# A helical minibinder against a gp53-like domain

The target was a gp53-like domain-containing protein from Clostridium baratii, and the binder was a 66-residue miniprotein.

Target sequence: MATKNAVYKVDNGDGSFDELMLKTVEDMIEGQKQKLFYGQGYRFFPGGLLLQWGYVNNLKSSTLNQVNLPIKLKDYNYVVLITPYGGPNKDSIIKATYQSESGFKIQSYAEGTNAYWLAISFV

Starting binder sequence: SREERQELLPRIIEYLEEILELLREGHEKDLSEEEREEVAEKILEAFDEIEELALEAERREAEARH

The predicted pose of the binder on its target:
């Protein structure tokens, strides 16, 4: 089960099936990696543990910036971790606040800051 | 149990902080495709560690009920 790039195999009677399976596995792995960096996602773990994440860009300093969770939760009792990335000032401060079942808000002290966020909960 | 979750959460948060830093690294403009894939694999490994912690917590809860 080592993670290795699949080598393209010769197309014989079973070749098309094998090729499709390899491409499907590669596409699934690539989709997981793309979800990690440039969007939002979630993953359920044993025991009802749920991790959700996302990337937001161009945070406004003049208003609170809404983040909607991919999976709506039963209450506001979850933990949010956030980190700024980029923006016009590397010393920019961001804060997560106003948690609800559907999401939370990000306060950004600088205009144009980007952020990654993670939300961890038990469902 | 609530006690098991309270002990589990700080350990999970350590991995989440690592994942956040890895996400920032993978977003860097100068990373090669290979370097970005390596970062993604480290994130997926951290997910596996979180899964192991969650399984351990379930085992402890089952034992406490007996």
């Amino acid at each position: 089960m080592a993670t290795k790039n699949a080598v393209y195999k010769v197309d014989n009677g079973d070749g098309s099936f094998d090729e499709l399976m390899l491409k499907t596995v590669e596409d699934m792995i690539e989709g997981q990696k793309q979800k990690l960096f440039y969007g939002q996602g979630y993953r359920f773990f044993p025991g009802g543990l749920l991790l959700q994440w996302g990337y937001v860009n161009n945070l406004k300093s003049s208003t609170l910036n809404q983040v909607n969770l991919p999976i709506k939760l039963k209450d506001y009792n979850y933990v949010v971790l956030i980190t700024p990335y980029g923006g016009p000032n590397k010393d920019s401060i961001i804060k997560a606040t106003y948690q609800s079942e559907s999401g939370f808000k990000i306060q950004s002290y600088a205009e144009g800051t980007n952020a990654y966020w993670l939300a961890i909960s038990f469902v | 149990s609530r006690e098991e979750r309270q002990e589990l959460l700080p350990r999970i948060i350590e991995y989440l902080e690592e994942i956040l830093e890895l996400l920032r690294e993978g977003h860097e403009k100068d990373l090669s495709e290979e370097e970005r894939e390596e970062v993604a694999e480290k994130i997926l490994e951290a997910f596996d560690e979180i899964e192991e912690l969650a399984l351990e917590a379930e085992r402890r809860e089952a034992e406490a009920r007996h």

The starting design laid two helices across a largely hydrophobic surface of β-strands. Helix 1 ran from the target's Phe122, past Leu118 and Leu81, to Tyr85 and Tyr116. Helix 2 returned over the target's Phe37 and Leu36 toward Phe45 and Pro46, while its Asp48 and Glu51 formed salt bridges with the target's Arg43.

All structures and effects described here were computed, and none was confirmed by experiment. Each mutant was made from, and compared with, the best design up to that point, called the incumbent. Replacements always refer to the binder.

## 1. L20F, L23P and I50M

In helix 1, Leu20 lay against the target's Leu81, Ile82, Thr83, Tyr116, Trp117 and Leu118, and Leu23 met Leu36, Phe37 and Tyr116. Ile50, in helix 2, rested on the target's Phe45.

Taken together, the replacements were predicted to disfavor binding strongly, and the starting design was kept. The mutant could not be placed reliably on the target, so no new contacts could be assigned. Proline may have disrupted helix 1, since it lacks the amide hydrogen needed for helical hydrogen bonding, but the other changes could also have contributed.

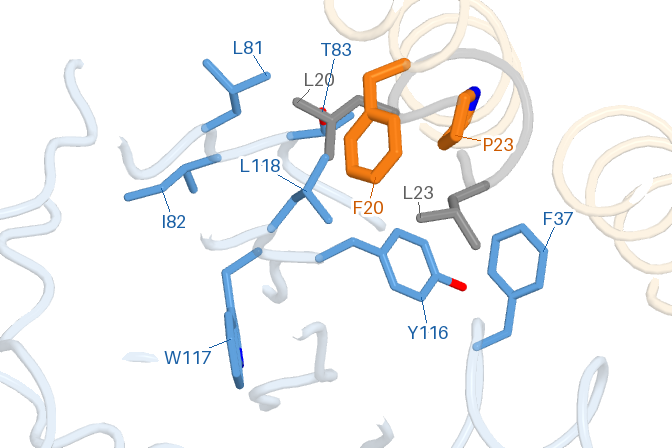
L20F and L23P are shown near Phe37, Leu81, Tyr116 and Leu118, with old side chains gray, new ones orange and target residues blue. The close-ups each come from a single predicted structure, whose polar contacts are dashed; the text counts only contacts that most of the models share.

## 2. E58Q

Glu58, late in helix 2, touched the target's Pro46 and Gly47 and hydrogen-bonded to the Gly47 backbone.

For this mutant, the predicted strength of binding persisted, and the incumbent stayed. Gln58 touched the same residues without the hydrogen bond, suggesting that neither that bond nor the negative charge mattered much.

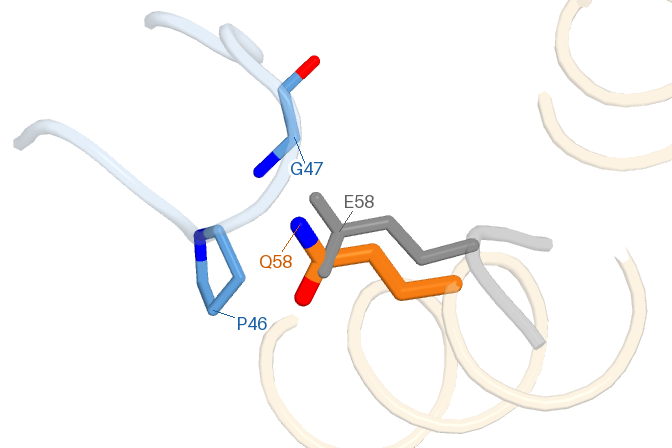
E58Q is shown beside the target's Pro46 and Gly47.

## 3. I13T

Ile13, in helix 1, only grazed the target's Val79 and Leu81.

Judged against the incumbent, the modelled hold was neither firmer nor looser, and the replacement was not retained. Thr13 made no consistent target contact. Nearby, the binder's Ile12, Leu16 and Ile19 gave up some packing, while Leu23 reached the target's Trp53. Position 13 was probably peripheral enough to accept a small polar group.

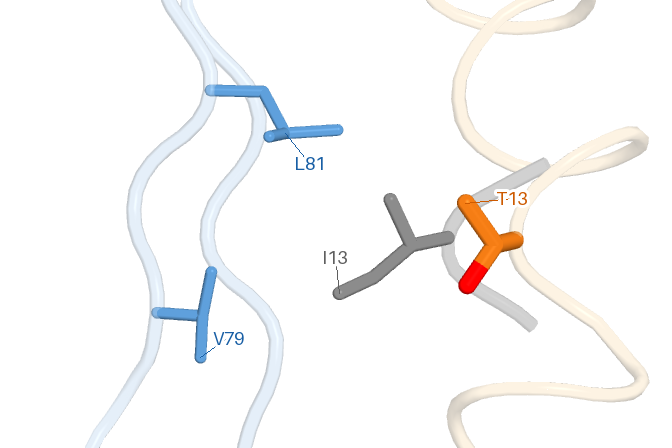
I13T is shown with the target's Val79 and Leu81.

## 4. E17L, I19W and F47V

In helix 1, Glu17 brushed the target's Leu81 and Ile19 rested on Leu118. From helix 2, Phe47 reached the target's Leu36, Arg43, Phe45, Leu51 and Trp53.

The predicted binding outlook was strongly negative, and the mutant was discarded. Leu17 settled against the target's Leu81, and Trp19 spread over Leu36, Trp53 and Leu118, but Val47 retained only Arg43 and Phe45. The binder's Arg24 also lost its contacts with Thr83 and Pro84. Adding bulk to one helix while removing it from the other may have changed how the pair sat.

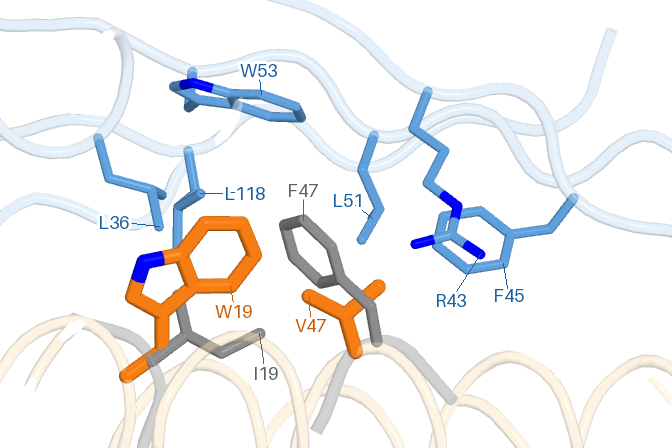
F47V and I19W are shown among the target's Leu36, Arg43, Phe45, Leu51, Trp53 and Leu118.

## 5. R24K and I43A

Arg24, in helix 1, lay against the target's Thr83 and hydrogen-bonded to the Pro84 backbone. Ile43, in helix 2, covered the target's Leu36 and Phe37.

As a pair, the replacements appeared to disfavor binding in the prediction, and neither was kept. Lys24 touched the target's Pro84 and Tyr85 without the hydrogen bond, while Ala43 scarcely reached Leu36. Lost hydrophobic coverage at position 43 was a plausible cause, although it was not isolated.

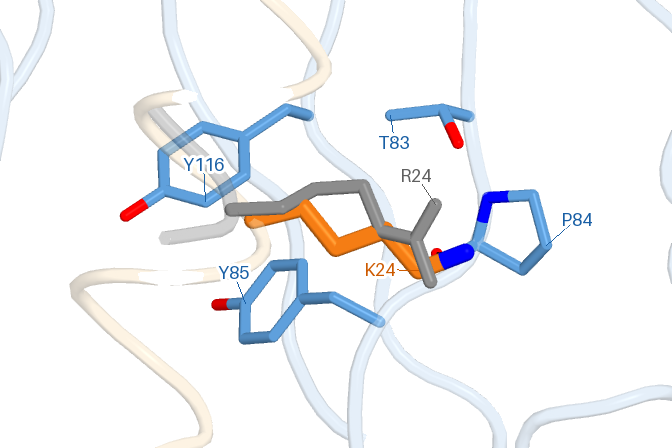
R24K is shown near the target's Thr83, Pro84, Tyr85 and Tyr116.

## 6. R5F, E33Q and E51L

Arg5, early in helix 1, leaned on the target's Phe122. In helix 2, Glu33 sat near the target's like-charged Glu30, and Glu51 paired with Arg43 while touching Phe45 and Pro46.

The computed strength of binding shrank sharply, leaving the incumbent in place. Phe5 added a contact with the target's Leu49, and Gln33 removed the close pairing of like charges. Leu51 of the binder kept its packing but could not form the salt bridge, and Leu8 and Ile12 lost their target contacts. These losses may have outweighed the gains.

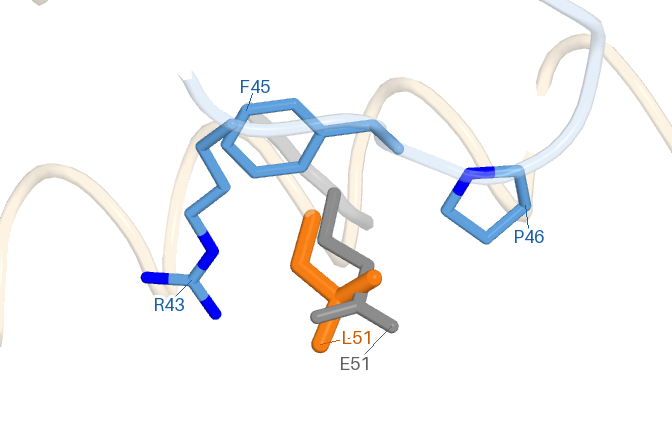
E51L is shown with the target's Arg43, Phe45 and Pro46.

## 7. A54E

Ala54, in helix 2, set its methyl group against the target's Pro46.

Relative to the incumbent, the predicted hold was much looser, and A54E was rejected. Glu54 still touched Pro46, but the binder's Leu8 left the target's Phe122, and Ile12 left Leu49 and Ile120. A longer, charged side chain probably fitted poorly in this nonpolar corner and displaced the beginning of helix 1.

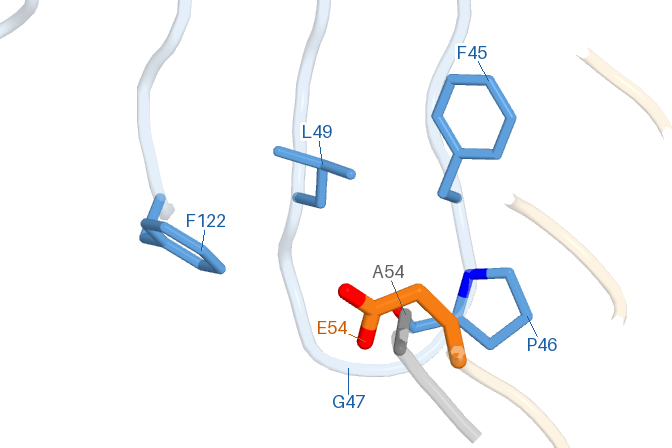
A54E is shown amid the target's Phe45, Pro46, Gly47, Leu49 and Phe122.

## 8. L23K, H27S and F47L

Leu23 met the target's Leu36, Phe37 and Tyr116. A helical turn later, His27 lay among Tyr38, Tyr55, Tyr85 and Tyr116, hydrogen-bonding to the last. Phe47 occupied the patch around the target's Phe45 and Trp53.

The computed outlook for binding was positive, and this mutant became the incumbent. Lys23 hydrogen-bonded to the backbone of the target's Leu36 and, like Ser27, touched Tyr116. Leu47 made only glancing contacts. The sparser packing did not explain the gain, and no single replacement could be credited.

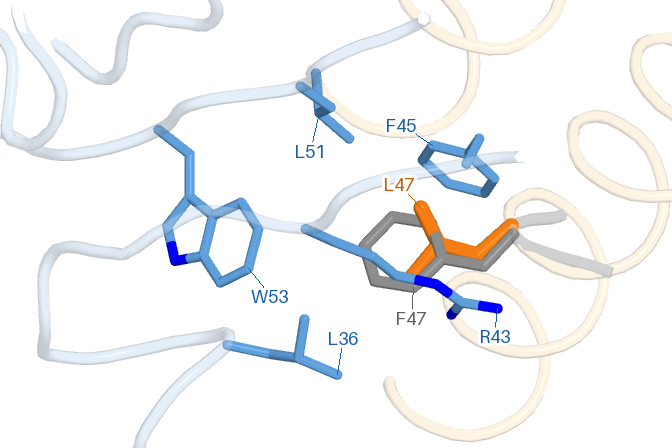
F47L is shown facing the target's Leu36, Arg43, Phe45, Leu51 and Trp53.

## 9. R36K and L47F

In helix 2, Arg36 skimmed the target's Phe37 and Tyr38, while Leu47 lightly touched Leu36, Arg43, Phe45 and Leu51.

Together, the replacements appeared binding-neutral in the model and were not adopted. Lys36 engaged both aromatic rings, and Phe47 recovered its original contacts, including the target's Trp53. However, the binder's Ala40 and Ile43 lost Phe37. Packing seemed to have been redistributed with little net benefit.

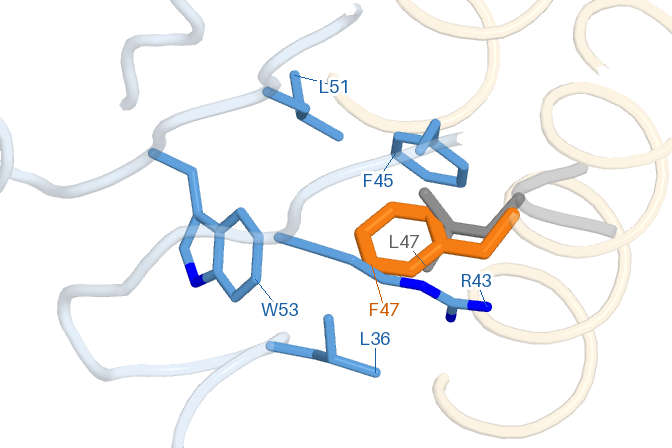
L47F is shown against the target's Leu36, Arg43, Phe45, Leu51 and Trp53.

## 10. S27P, E37M and L44Y

Ser27, in helix 1, touched the target's Tyr116. In helix 2, Glu37 formed a salt bridge with the target's Lys33, and Leu44 rested on Leu36.

Predicted binding weakened greatly, and the incumbent stood. Pro27 touched the target's Tyr85 instead, and Met37 gave up the salt bridge and merely brushed Glu30. Tyr44 contacted Lys33 and Leu36 and hydrogen-bonded to the Lys33 backbone. The lost charge pair, strain from proline or the bulk of tyrosine could each have been responsible.

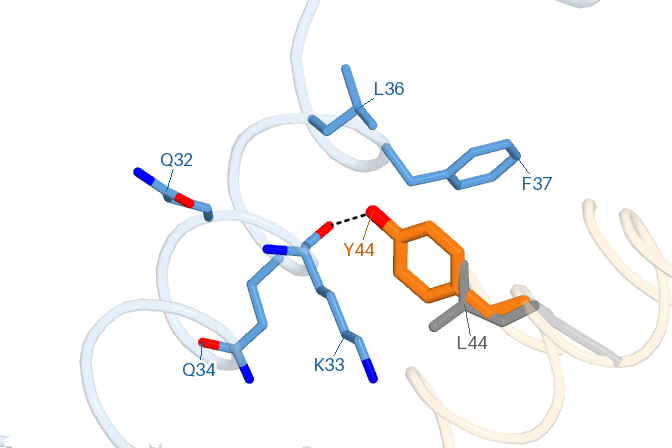
L44Y is shown beside the target's Gln32, Lys33, Gln34, Leu36 and Phe37.

## 11. L16S and R24K

In helix 1, Leu16 covered the target's Leu51, Leu81, Leu118 and Ile120, and Arg24 now lay against Thr83 and Tyr85.

Compared with the incumbent, the modelled hold was firmer, and both replacements were carried forward. Ser16 touched only the target's Leu118. Lys24 hydrogen-bonded to Thr83 and contacted Tyr85 and Tyr116, while the backbone of the binder's Ser27 gained a hydrogen bond to Tyr85.

Trimming a well-packed leucine is usually costly, but here it may have let the helix settle differently. R24K had also been part of the weaker-ranked mutant 5, so its value apparently depended on, or was masked by, the accompanying changes.

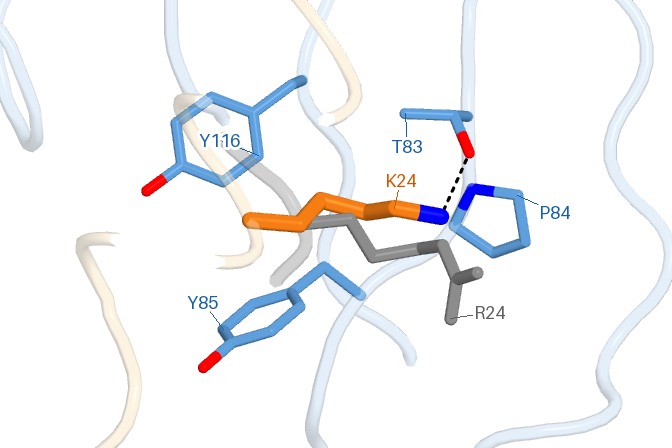
R24K is shown with the target's Thr83, Pro84, Tyr85 and Tyr116.

## 12. K23F

Lys23 hydrogen-bonded to the backbone of the target's Leu36 and lay against Trp53 and Tyr116.

The predicted binding outlook was positive, and K23F entered the incumbent. Phe23 gave up the hydrogen bond but nestled among the target's Leu36, Phe37, Trp53 and Tyr116. This largely aromatic pocket probably preferred a nonpolar side chain to a charged amine, which is costly to remove from water.

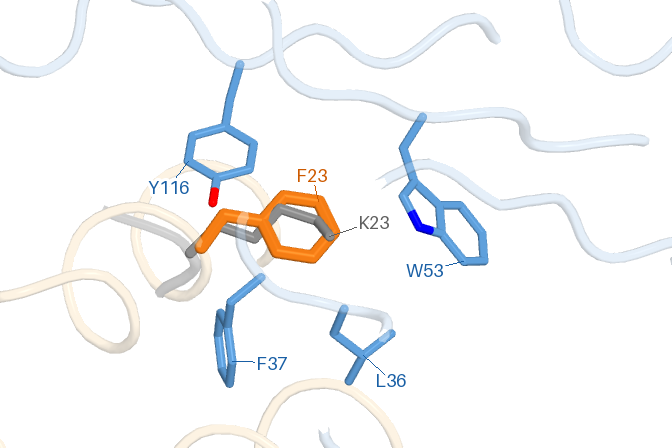
K23F is shown among the target's Leu36, Phe37, Trp53 and Tyr116.

## 13. L22M and E33M

Leu22, in helix 1, just reached the target's Phe37, and Glu33, in helix 2, had no persistent partner on the target.

In combination, the replacements were predicted to be binding-neutral, and the incumbent remained. Met22 was as marginal as the leucine, and Met33 found no regular contact. Both positions probably lay too far out to matter.

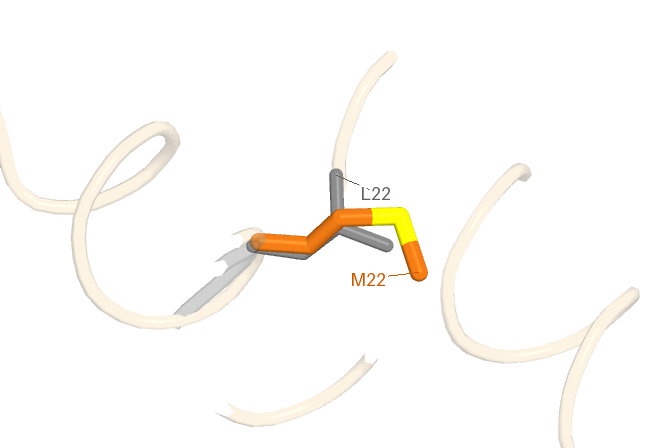
L22M is shown with no target residue near enough to be drawn.

## 14. I12P and L20I

In helix 1, Ile12 bridged the target's Leu49 and Ile120, while Leu20 met Leu81, Thr83, Tyr116, Trp117 and Leu118.

The computed strength of binding fell steeply, and the pair was dropped. Pro12 retained only the target's Leu49, and Ile20 exchanged Leu118 for Ile82. Proline within the helix was the likelier culprit, although β-branched isoleucine may also have fitted less well than leucine.

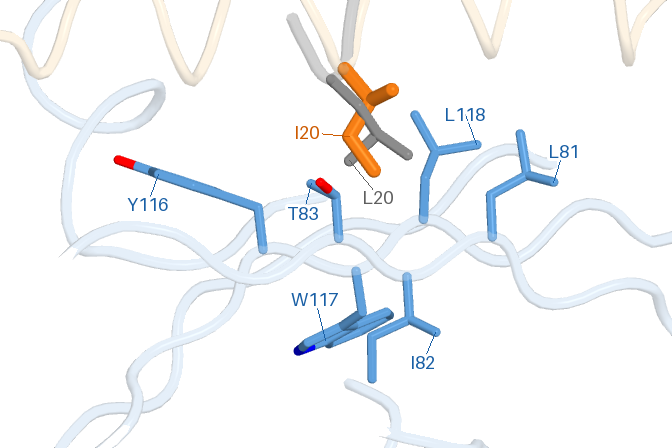
L20I is shown over the target's Leu81, Ile82, Thr83, Tyr116, Trp117 and Leu118.

## 15. I13V and F23Y

Ile13 now rested on the target's Leu81, and Phe23 filled the pocket formed by Leu36, Phe37, Trp53 and Tyr116.

Against the incumbent, the predicted hold was looser, so neither replacement was kept. Val13 and Tyr23 preserved those contacts, and the tyrosine added a hydrogen bond to Trp53. That bond may not have repaid the cost of burying a hydroxyl group, but the smaller valine could have shared the blame.

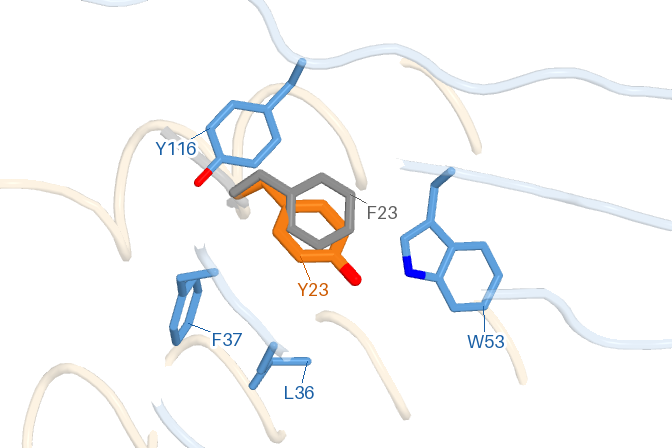
F23Y is shown with the target's Leu36, Phe37, Trp53 and Tyr116.

## 16. F23L

The ring of Phe23 contacted the target's Leu36, Phe37, Trp53 and Tyr116, and this replacement restored the starting residue.

The modelled outlook for binding was neutral, and phenylalanine stayed. Leu23 lost Trp53 but kept the other partners. The advantage of phenylalanine over lysine therefore probably came from nonpolar character more than from the ring itself.

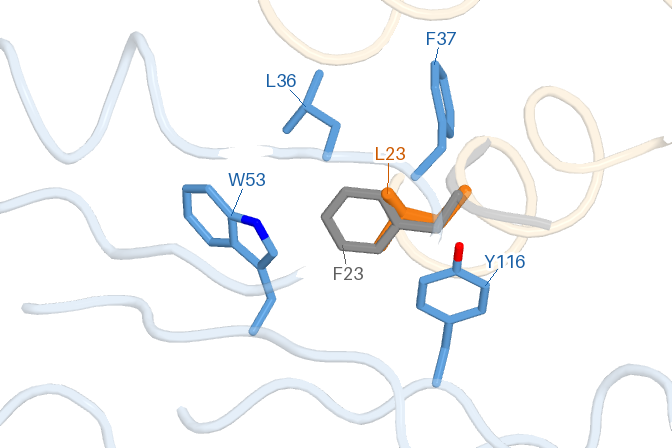
F23L is shown beside the target's Leu36, Phe37, Trp53 and Tyr116.

## 17. S27M and L47Y

Ser27 now hydrogen-bonded to the target's Tyr116 and, through its backbone, to Tyr38 and Tyr85. Leu47 lay against the target's Arg43, Phe45 and Trp53.

Jointly, the replacements were predicted to disfavor binding, and the incumbent was unchanged. Met27 extended to the target's Phe37 but kept only the hydrogen bond to Tyr85, while Tyr47 added a contact with Leu51. The extra packing may not have made up for the lost hydrogen bonds or for a hydroxyl placed in a hydrophobic patch.

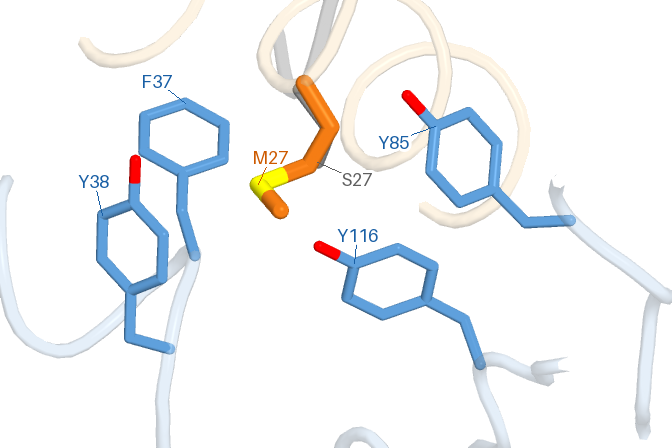
S27M is shown among the target's Phe37, Tyr38, Tyr85 and Tyr116.

## 18. I19S and V39K

Ile19, in helix 1, rested on the target's Leu118, and Val39, in helix 2, on Phe37.

The predicted strength of binding shrank markedly, and the mutant was set aside. Ser19 had no lasting target contact, Lys39 hardly reached Phe37, and the binder's Glu37 came near the target's like-charged Glu30. Making both positions polar probably removed useful hydrophobic coverage and may have loosened the packing between the helices.

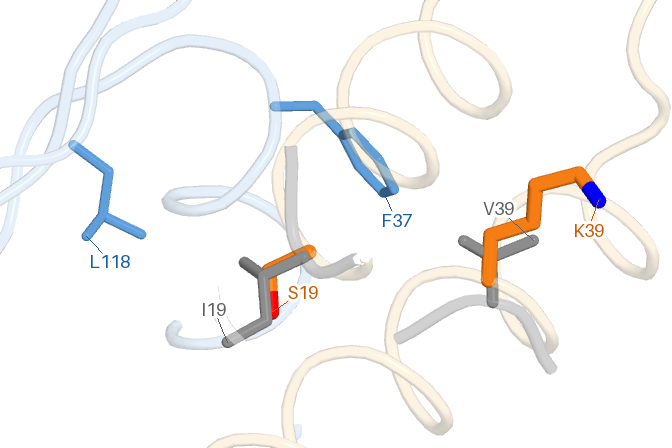
V39K and I19S are shown with the target's Phe37 and Leu118.

## The final design and what the target wants

The best design was mutant 12, which differed from the start by L16S, L23F, R24K, H27S and F47L. It was predicted to bind far better than the starting design, and its interface was modelled with confidence.

Final binder sequence: SREERQELLPRIIEYSEEILELFKEGSEKDLSEEEREEVAEKILEALDEIEELALEAERREAEARH

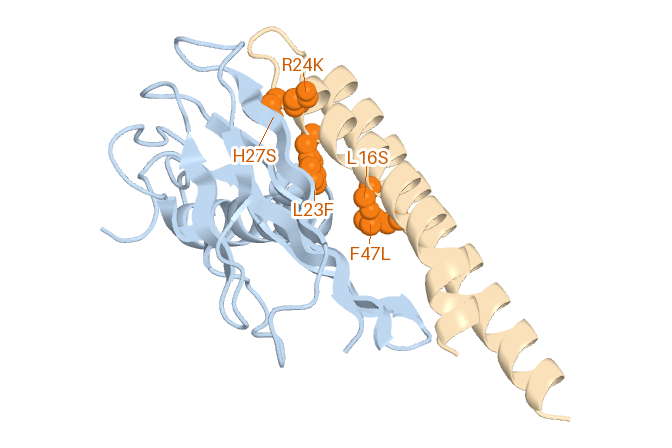
The final complex is shown with the target pale blue, the binder pale orange and the side chains that differ from the start as orange spheres.

Along helix 1, the predictions favored nonpolar side chains at positions 12, 19 and 20, facing the target's Leu49, Ile120, Leu118 and Leu81, and phenylalanine or leucine at 23, beside Leu36, Phe37 and Tyr116. They also favored designs with serine at 16, lysine at 24 near the target's Thr83, and serine at 27 among its tyrosines, although those replacements were never isolated.

Along helix 2, the favored designs kept Val39 and Ile43 on the target's Phe37, leucine or phenylalanine at 47 near Phe45, acidic residues at 48 and 51 opposite Arg43, and a small alanine at 54 against Pro46. Positions 13, 22, 33 and 58 tolerated the conservative or peripheral changes tried in mutants 2, 3 and 13.

The clearest predicted liabilities, each established by a single replacement, were glutamate at 54 and lysine rather than phenylalanine at 23. Mutants with combined changes further argued against helical prolines, lost salt bridges, tyrosine at 23 or 47, and small or polar residues at 19, 39 and 43. Additional contacts alone were no guarantee of better predicted binding.